Side-chain preferences of a minibinder against a bacterial DDE superfamily endonuclease

The surface that the binder covers has two parts: a group of loops offering exposed backbone and a patch of nonpolar side chains, and a helical stretch that runs from aromatic residues to histidines and lysines. It belongs to a bacterial protein annotated as helix-turn-helix of DDE superfamily endonuclease, and the sequence used here may be a single domain of it.

Target sequence: MYSTTGLTRDQIVGLCAIIHHSRLPIRRPWPPKLGLFDSVRVAVIYLRRNRAQVELAEEFRVSQSTISRAITAVTPLLAAALSECVPTTDDLDARSTYIVDGTLIPCWSWRAREKELYSGKHRTTGMNLQIACTLSGRLAWVSDPVPGSRHDSYCLRESGILDDYDVTAWMGDKGYIGTGMLTPIRKPKHRDLLDWEKDFNHHHNKKRVIVEHAIANLKTWRILHTDYRRPIDTFATTISAVLGLQFYRQA

The starting design is a helical minibinder of 89 residues: SKLERMERQLQALVKLMRRLQDYLQDPPPSATPADIAEAEDLLRQVGEIIDRLIAMYPAGAEDVDPAELDETDRRIEELRRAVRELMAR

Every structure described, and every gain, loss or absence of change, is a computational estimate rather than a measurement. Binder helix 1 runs across the target's loops and reaches its aromatic residues W196 and F200, while helix 2 follows the target's helical stretch from W196 to I210. Each round applies mutations to the baseline, the best design up to that point, and is judged against it.

Round 1 introduces Y57I in helix 2, where the tyrosine rests against target S136. The variant is predicted to bind more tightly and becomes the baseline. Isoleucine touches the same serine, so the contacts do not explain the gain, although a more compact side chain may fit more easily beside this loop.

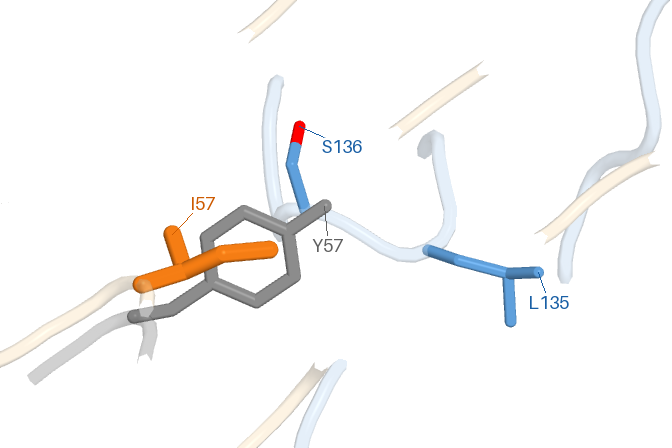
Y57I beside target L135 and S136, with the old side chain in gray, the new one in orange and target residues in blue. Each close-up shows one of several predicted models, with close polar atoms joined by dashes; the text follows the consensus of the predictions, so the two can differ.

In round 2, E40D shortens a helix 2 glutamate that lies against target W196. The variant scores below the baseline and is set aside. Aspartate still reaches W196, but its charge sits close to target D199, and binder L43 loses contact with the tryptophan. Repulsion and lost packing probably outweigh a new salt bridge between binder R44 and D199.

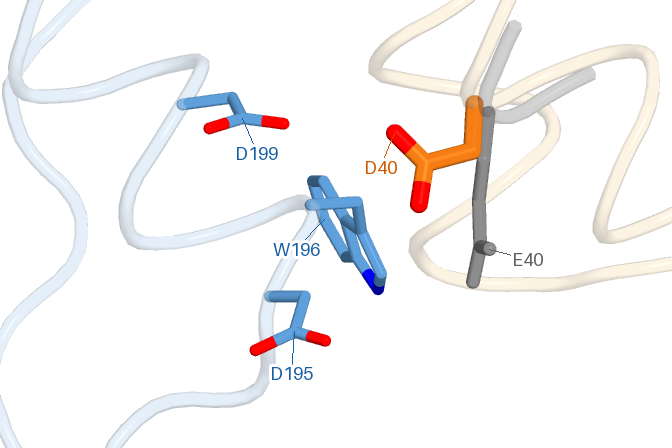
E40D with target D195, W196 and D199.

Round 3 tests D51Q in helix 2, replacing an aspartate that hydrogen bonds to target H203 and forms a salt bridge with target K206. Predicted binding is essentially unchanged, and D51 stays. The binder adopts a different pose, in which glutamine touches target D199 and H203 and hydrogen bonds to the backbone of F200. These contacts may compensate for those given up.

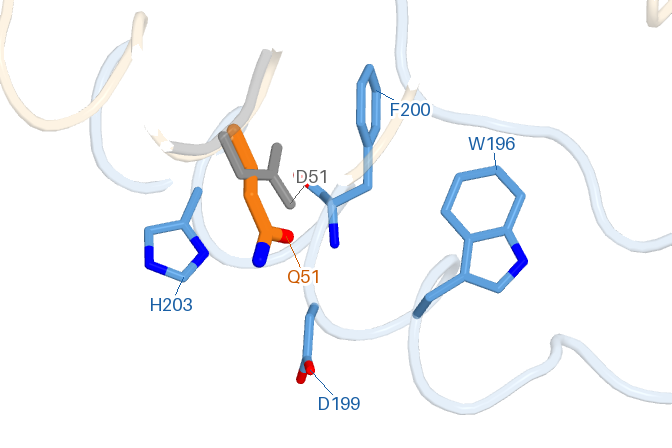
D51Q with target W196, D199, F200 and H203, the old binder superimposed on the new pose.

Round 4 combines M17L+L43M, at a helix 1 methionine touching target F200 and a helix 2 leucine touching target W196. The calculation shows no clear preference, so the baseline stands. L17 keeps the contact with F200, M43 reaches both rings, and binder R18 adds a hydrogen bond to the backbone of target M181. The aromatic patch appears to tolerate this exchange of similarly sized nonpolar groups.

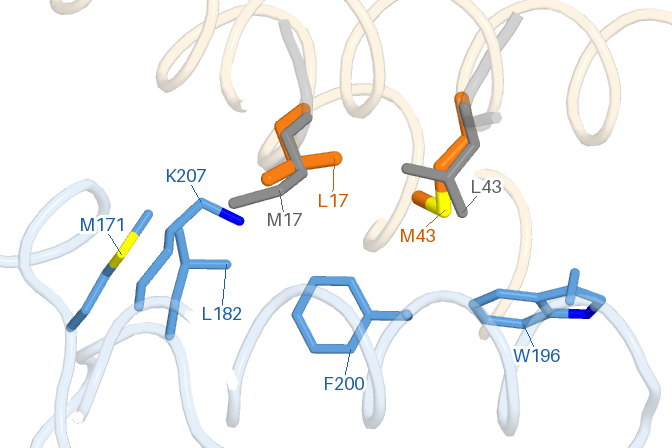
M17L+L43M among target M171, L182, W196, F200 and K207.

In round 5, V14K+L43W alters the same leucine beside W196 together with a helix 1 valine nestled among target T97, A169 and M171. The pair is strongly disfavored by the calculation and is dropped. The binder cannot be placed reliably, so no new contacts can be described. A charge in the largely nonpolar valine site and a bulky ring beside W196 are both plausible causes.

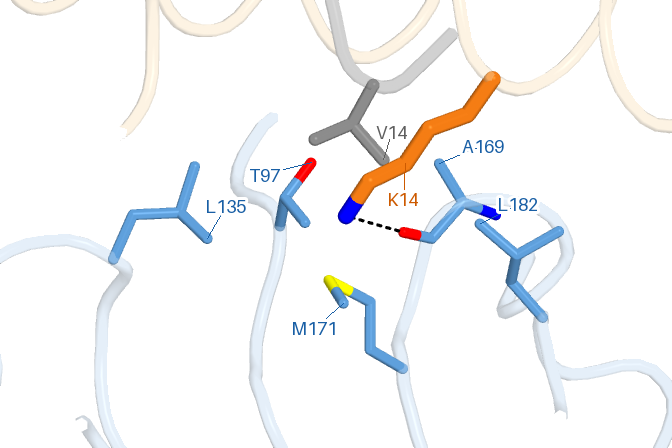
V14K with target T97, L135, A169, M171 and L182.

Round 6 makes R18L+Q25F in helix 1. The arginine hydrogen bonds to the backbone of target T168 and G180 and lies along L182, while the glutamine touches target W196. Predicted binding is much weaker, and neither mutation is kept. In the altered pose, L18 only grazes G180, and F25 brushes the target segment from R186 to K189. Leucine cannot replace the arginine's hydrogen bonds, which may explain the loss, but Q25F could also contribute.

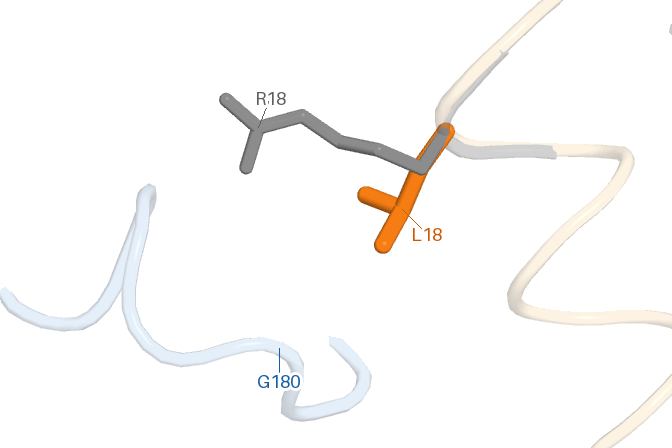
R18L near target G180, with the old binder overlaid on the new pose.

Round 7 shortens a helix 1 amide with Q11N, where the glutamine leans on target S96. The modelled interface improves, and the mutation is carried forward with Y57I. Asparagine retains that contact and hydrogen bonds to both the backbone and the side chain of target T97. Being shorter by a methylene group seems to put the amide at a suitable distance from this loop.

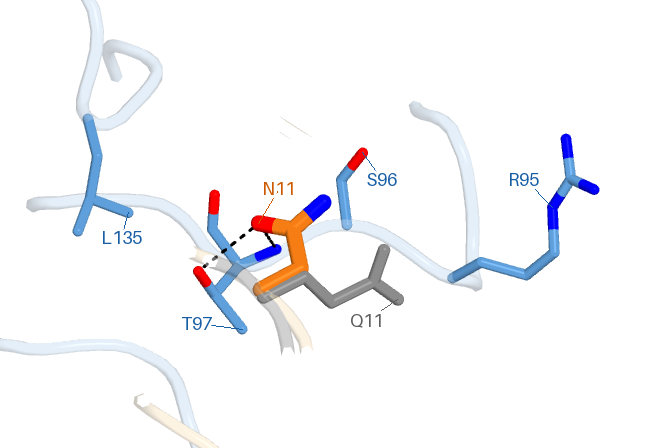
Q11N with target R95, S96, T97 and L135.

In round 8, V14F alone replaces the valine that sits among target T97, A169 and M171. The variant scores far below the baseline, so valine is retained. The ring touches target T97, L135, M171 and K207 but no longer A169, and binder L3 gains contact with target S136. The site probably suits a small nonpolar group, a reading also consistent with round 5.

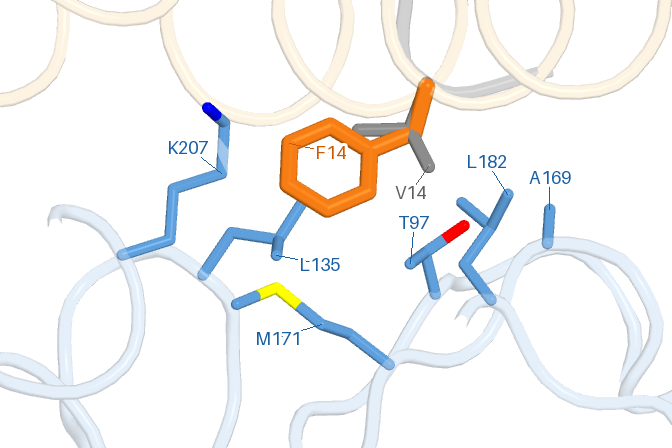
V14F among target T97, L135, A169, M171, L182 and K207.

Round 9 tests Q21V+D51A. The helix 1 glutamine lies against target W196 and F200, and the aspartate engages target H203 and K206. The modelled interface deteriorates sharply, and the pair is discarded. The binder shifts, leaving V21 without a consistent partner and A51 only skimming target D199, F200 and H203. Trimming both side chains probably removes support from both helices, though their shares cannot be separated.

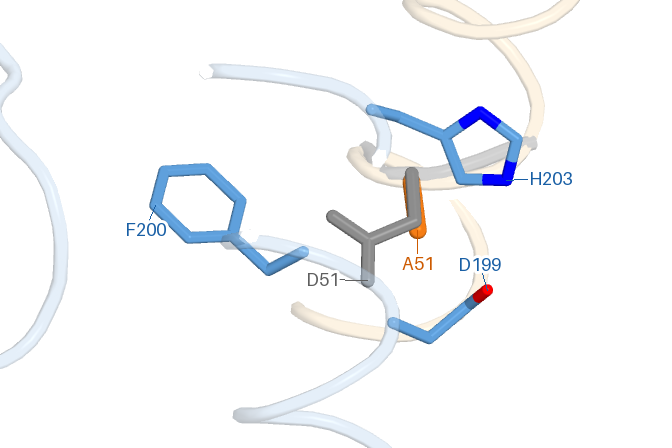
D51A with target D199, F200 and H203, the old binder superimposed on the new pose.

Round 10 pairs E40K+I54V in helix 2, where the glutamate touches target W196 and the isoleucine touches target K207 and I210. The variant scores level with the baseline and is not adopted. Both new residues keep their predecessors' partners. Taken with round 2, this suggests that position 40 benefits more from a long side chain beside the tryptophan than from a negative charge.

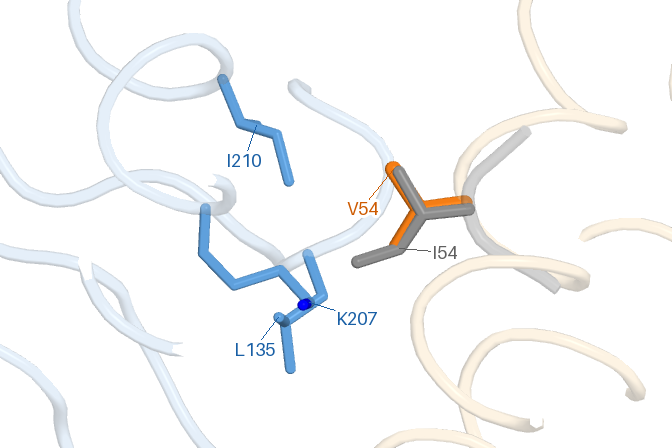
I54V with target L135, K207 and I210.

In round 11, D51E lengthens the aspartate that interacts with target H203 and K206. This variant is predicted to bind more weakly, and D51 remains. Glutamate hydrogen bonds to H203 and touches target D199 and F200, but the pose changes and the K206 salt bridge is absent. Glutamine lost that bridge without penalty, so the cost may come from carrying a negative charge toward D199.

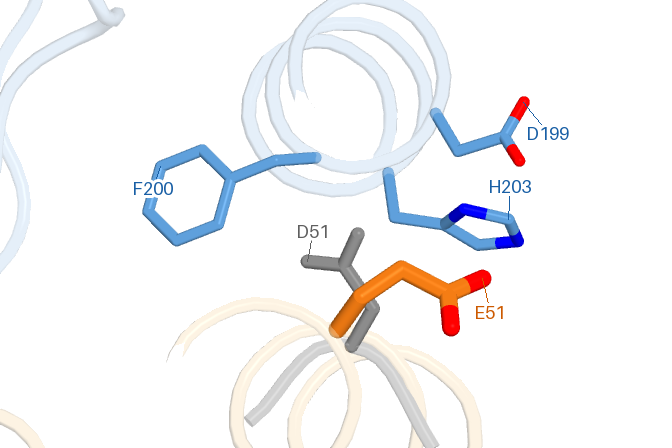
D51E with target D199, F200 and H203, the old binder overlaid on the new pose.

Round 12 introduces E7V near the start of helix 1, where glutamate hydrogen bonds to target T134 and S136. The calculation strongly disfavors the mutation, which is not retained. No dependable arrangement of the complex emerges. The short, nonpolar valine side chain cannot make those bonds, and its branched shape may also weaken the helix.

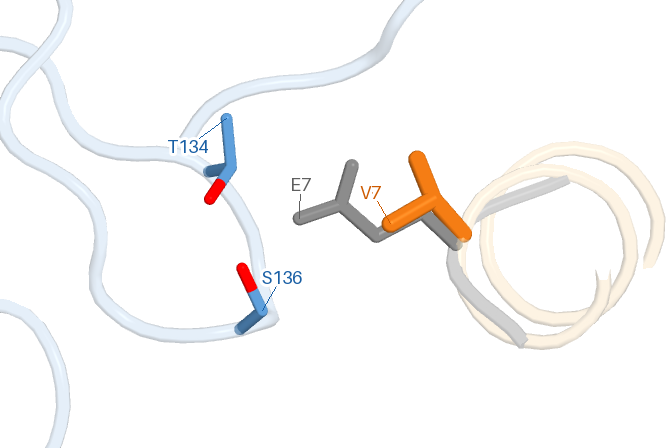
E7V near target T134 and S136, with the variant superimposed on the earlier design's pose.

Round 13 combines Q21L+I54D, changing the glutamine against target W196 and F200 and the isoleucine against target K207 and I210. Predicted binding is stronger, and both mutations join the baseline. L21 keeps both aromatic contacts and adds target I185, while D54 gives up I210 and forms a salt bridge with K207.

Elsewhere, binder L3 and L10 now meet target S136 and K207 respectively, and the backbone of binder G47 hydrogen bonds to target H203. Binder V14 and Q25 lose their respective contacts with T97 and W196. Better nonpolar packing and the new charge pair could each contribute, but neither mutation is tested alone.

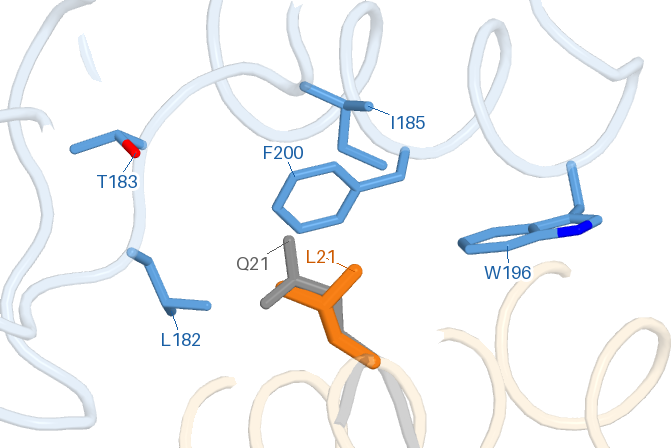
Q21L among target L182, T183, I185, W196 and F200.

In round 14, R44L replaces a helix 2 arginine that has only a glancing contact with target H203. Predicted binding holds steady, and the baseline is unchanged. Leucine rests against target D199, and binder L43 gains contact with target F200. Position 44 appears to contribute little with either side chain.

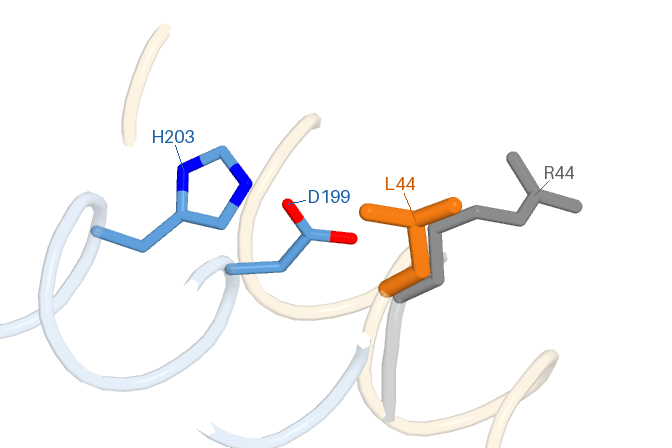
R44L with target D199 and H203.

Round 15 tests L10F, enlarging a helix 1 leucine that touches target L135 and K207. The result is neutral, so leucine stays. Phenylalanine has the same partners, and binder V14 now also reaches L135. Position 10 seems to have room for a ring, unlike position 14, without profiting from it.

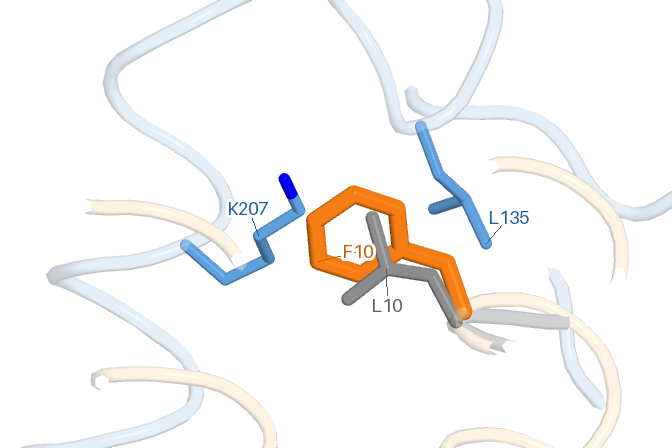
L10F beside target L135 and K207.

In round 16, G47T adds a side chain to the helix 2 glycine whose backbone hydrogen bonds to target H203. The variant scores about the same as the baseline and is not carried forward. Threonine lies against H203 in place of that bond, and binder V14 gains target L135, while binder L3, L10 and D51 lose packing against S136, K207 and H203 respectively. The gains and losses may roughly cancel.

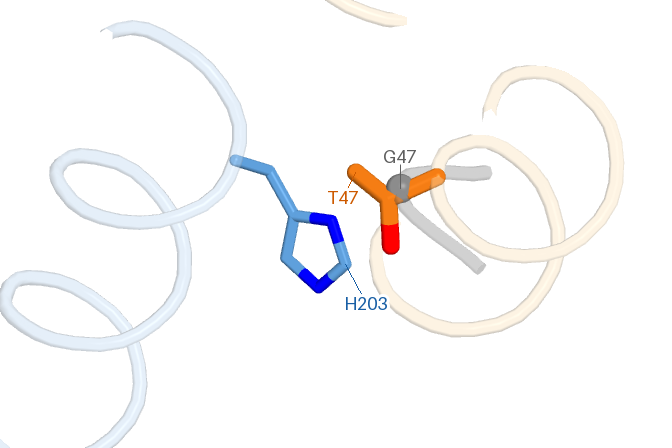
G47T next to target H203.

Round 17 reverses a charge with E7R, at the glutamate that hydrogen bonds to target T134 and S136. The calculation favors neither version, and E7 is kept. Arginine touches both residues and hydrogen bonds to target S96. Binder N11 adds a bond to the backbone of target R95, and binder V14 meets target L135. Set beside E7V, this suggests that reach and hydrogen bonding matter more here than the sign of the charge.

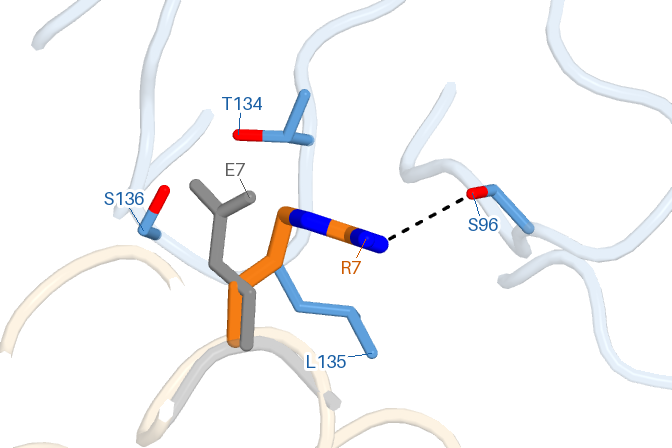
E7R with target S96, T134, L135 and S136.

The best design of the series is the baseline from round 13, which carries Q11N+Q21L+I54D+Y57I. It scores far above the starting design, and its interface is predicted with confidence.

Final sequence: SKLERMERQLNALVKLMRRLLDYLQDPPPSATPADIAEAEDLLRQVGEIIDRLDAMIPAGAEDVDPAELDETDRRIEELRRAVRELMAR

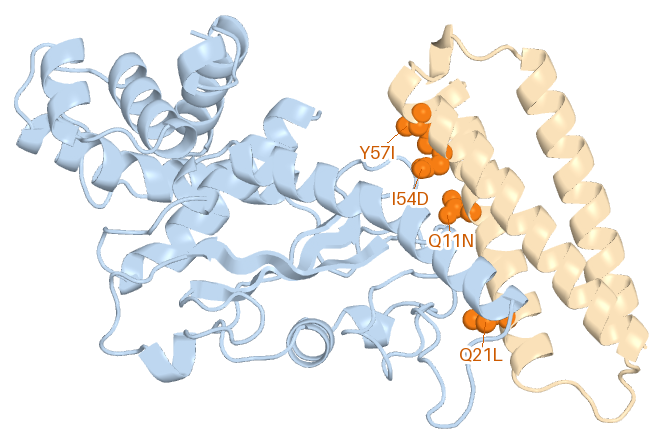
The whole final complex, with the target in pale blue, the binder in pale orange and side chains that differ from the start as orange spheres.

Against the target's loops, the predictions favor a helix 1 with polar groups on either side of a small nonpolar one. This means a long hydrogen-bonding residue at binder position 7 near target T134 and S136, asparagine at 11 for T97, and valine at 14 against A169 and M171. Arginine at 18 probably anchors the helix to the loop backbone. Around target W196 and F200, the predictions favor leucine or methionine at binder positions 17 and 43 and a long side chain at 40. Leucine at 21 on that patch and aspartate at 54 facing target K207 are favored as a pair. Aspartate at 51 preserves the pose beside target H203, and isoleucine is preferred to tyrosine at 57.

Binder positions 10, 44 and 47 tolerate the substitutions tried. The predictions argue against valine at 7, a bulky residue at 14, and the acidic replacements at 40 and 51 that approach target D199. On the less direct evidence of paired mutations, they also discourage a charge at 14, removal of the arginine at 18, and trimming positions 21 and 51 together.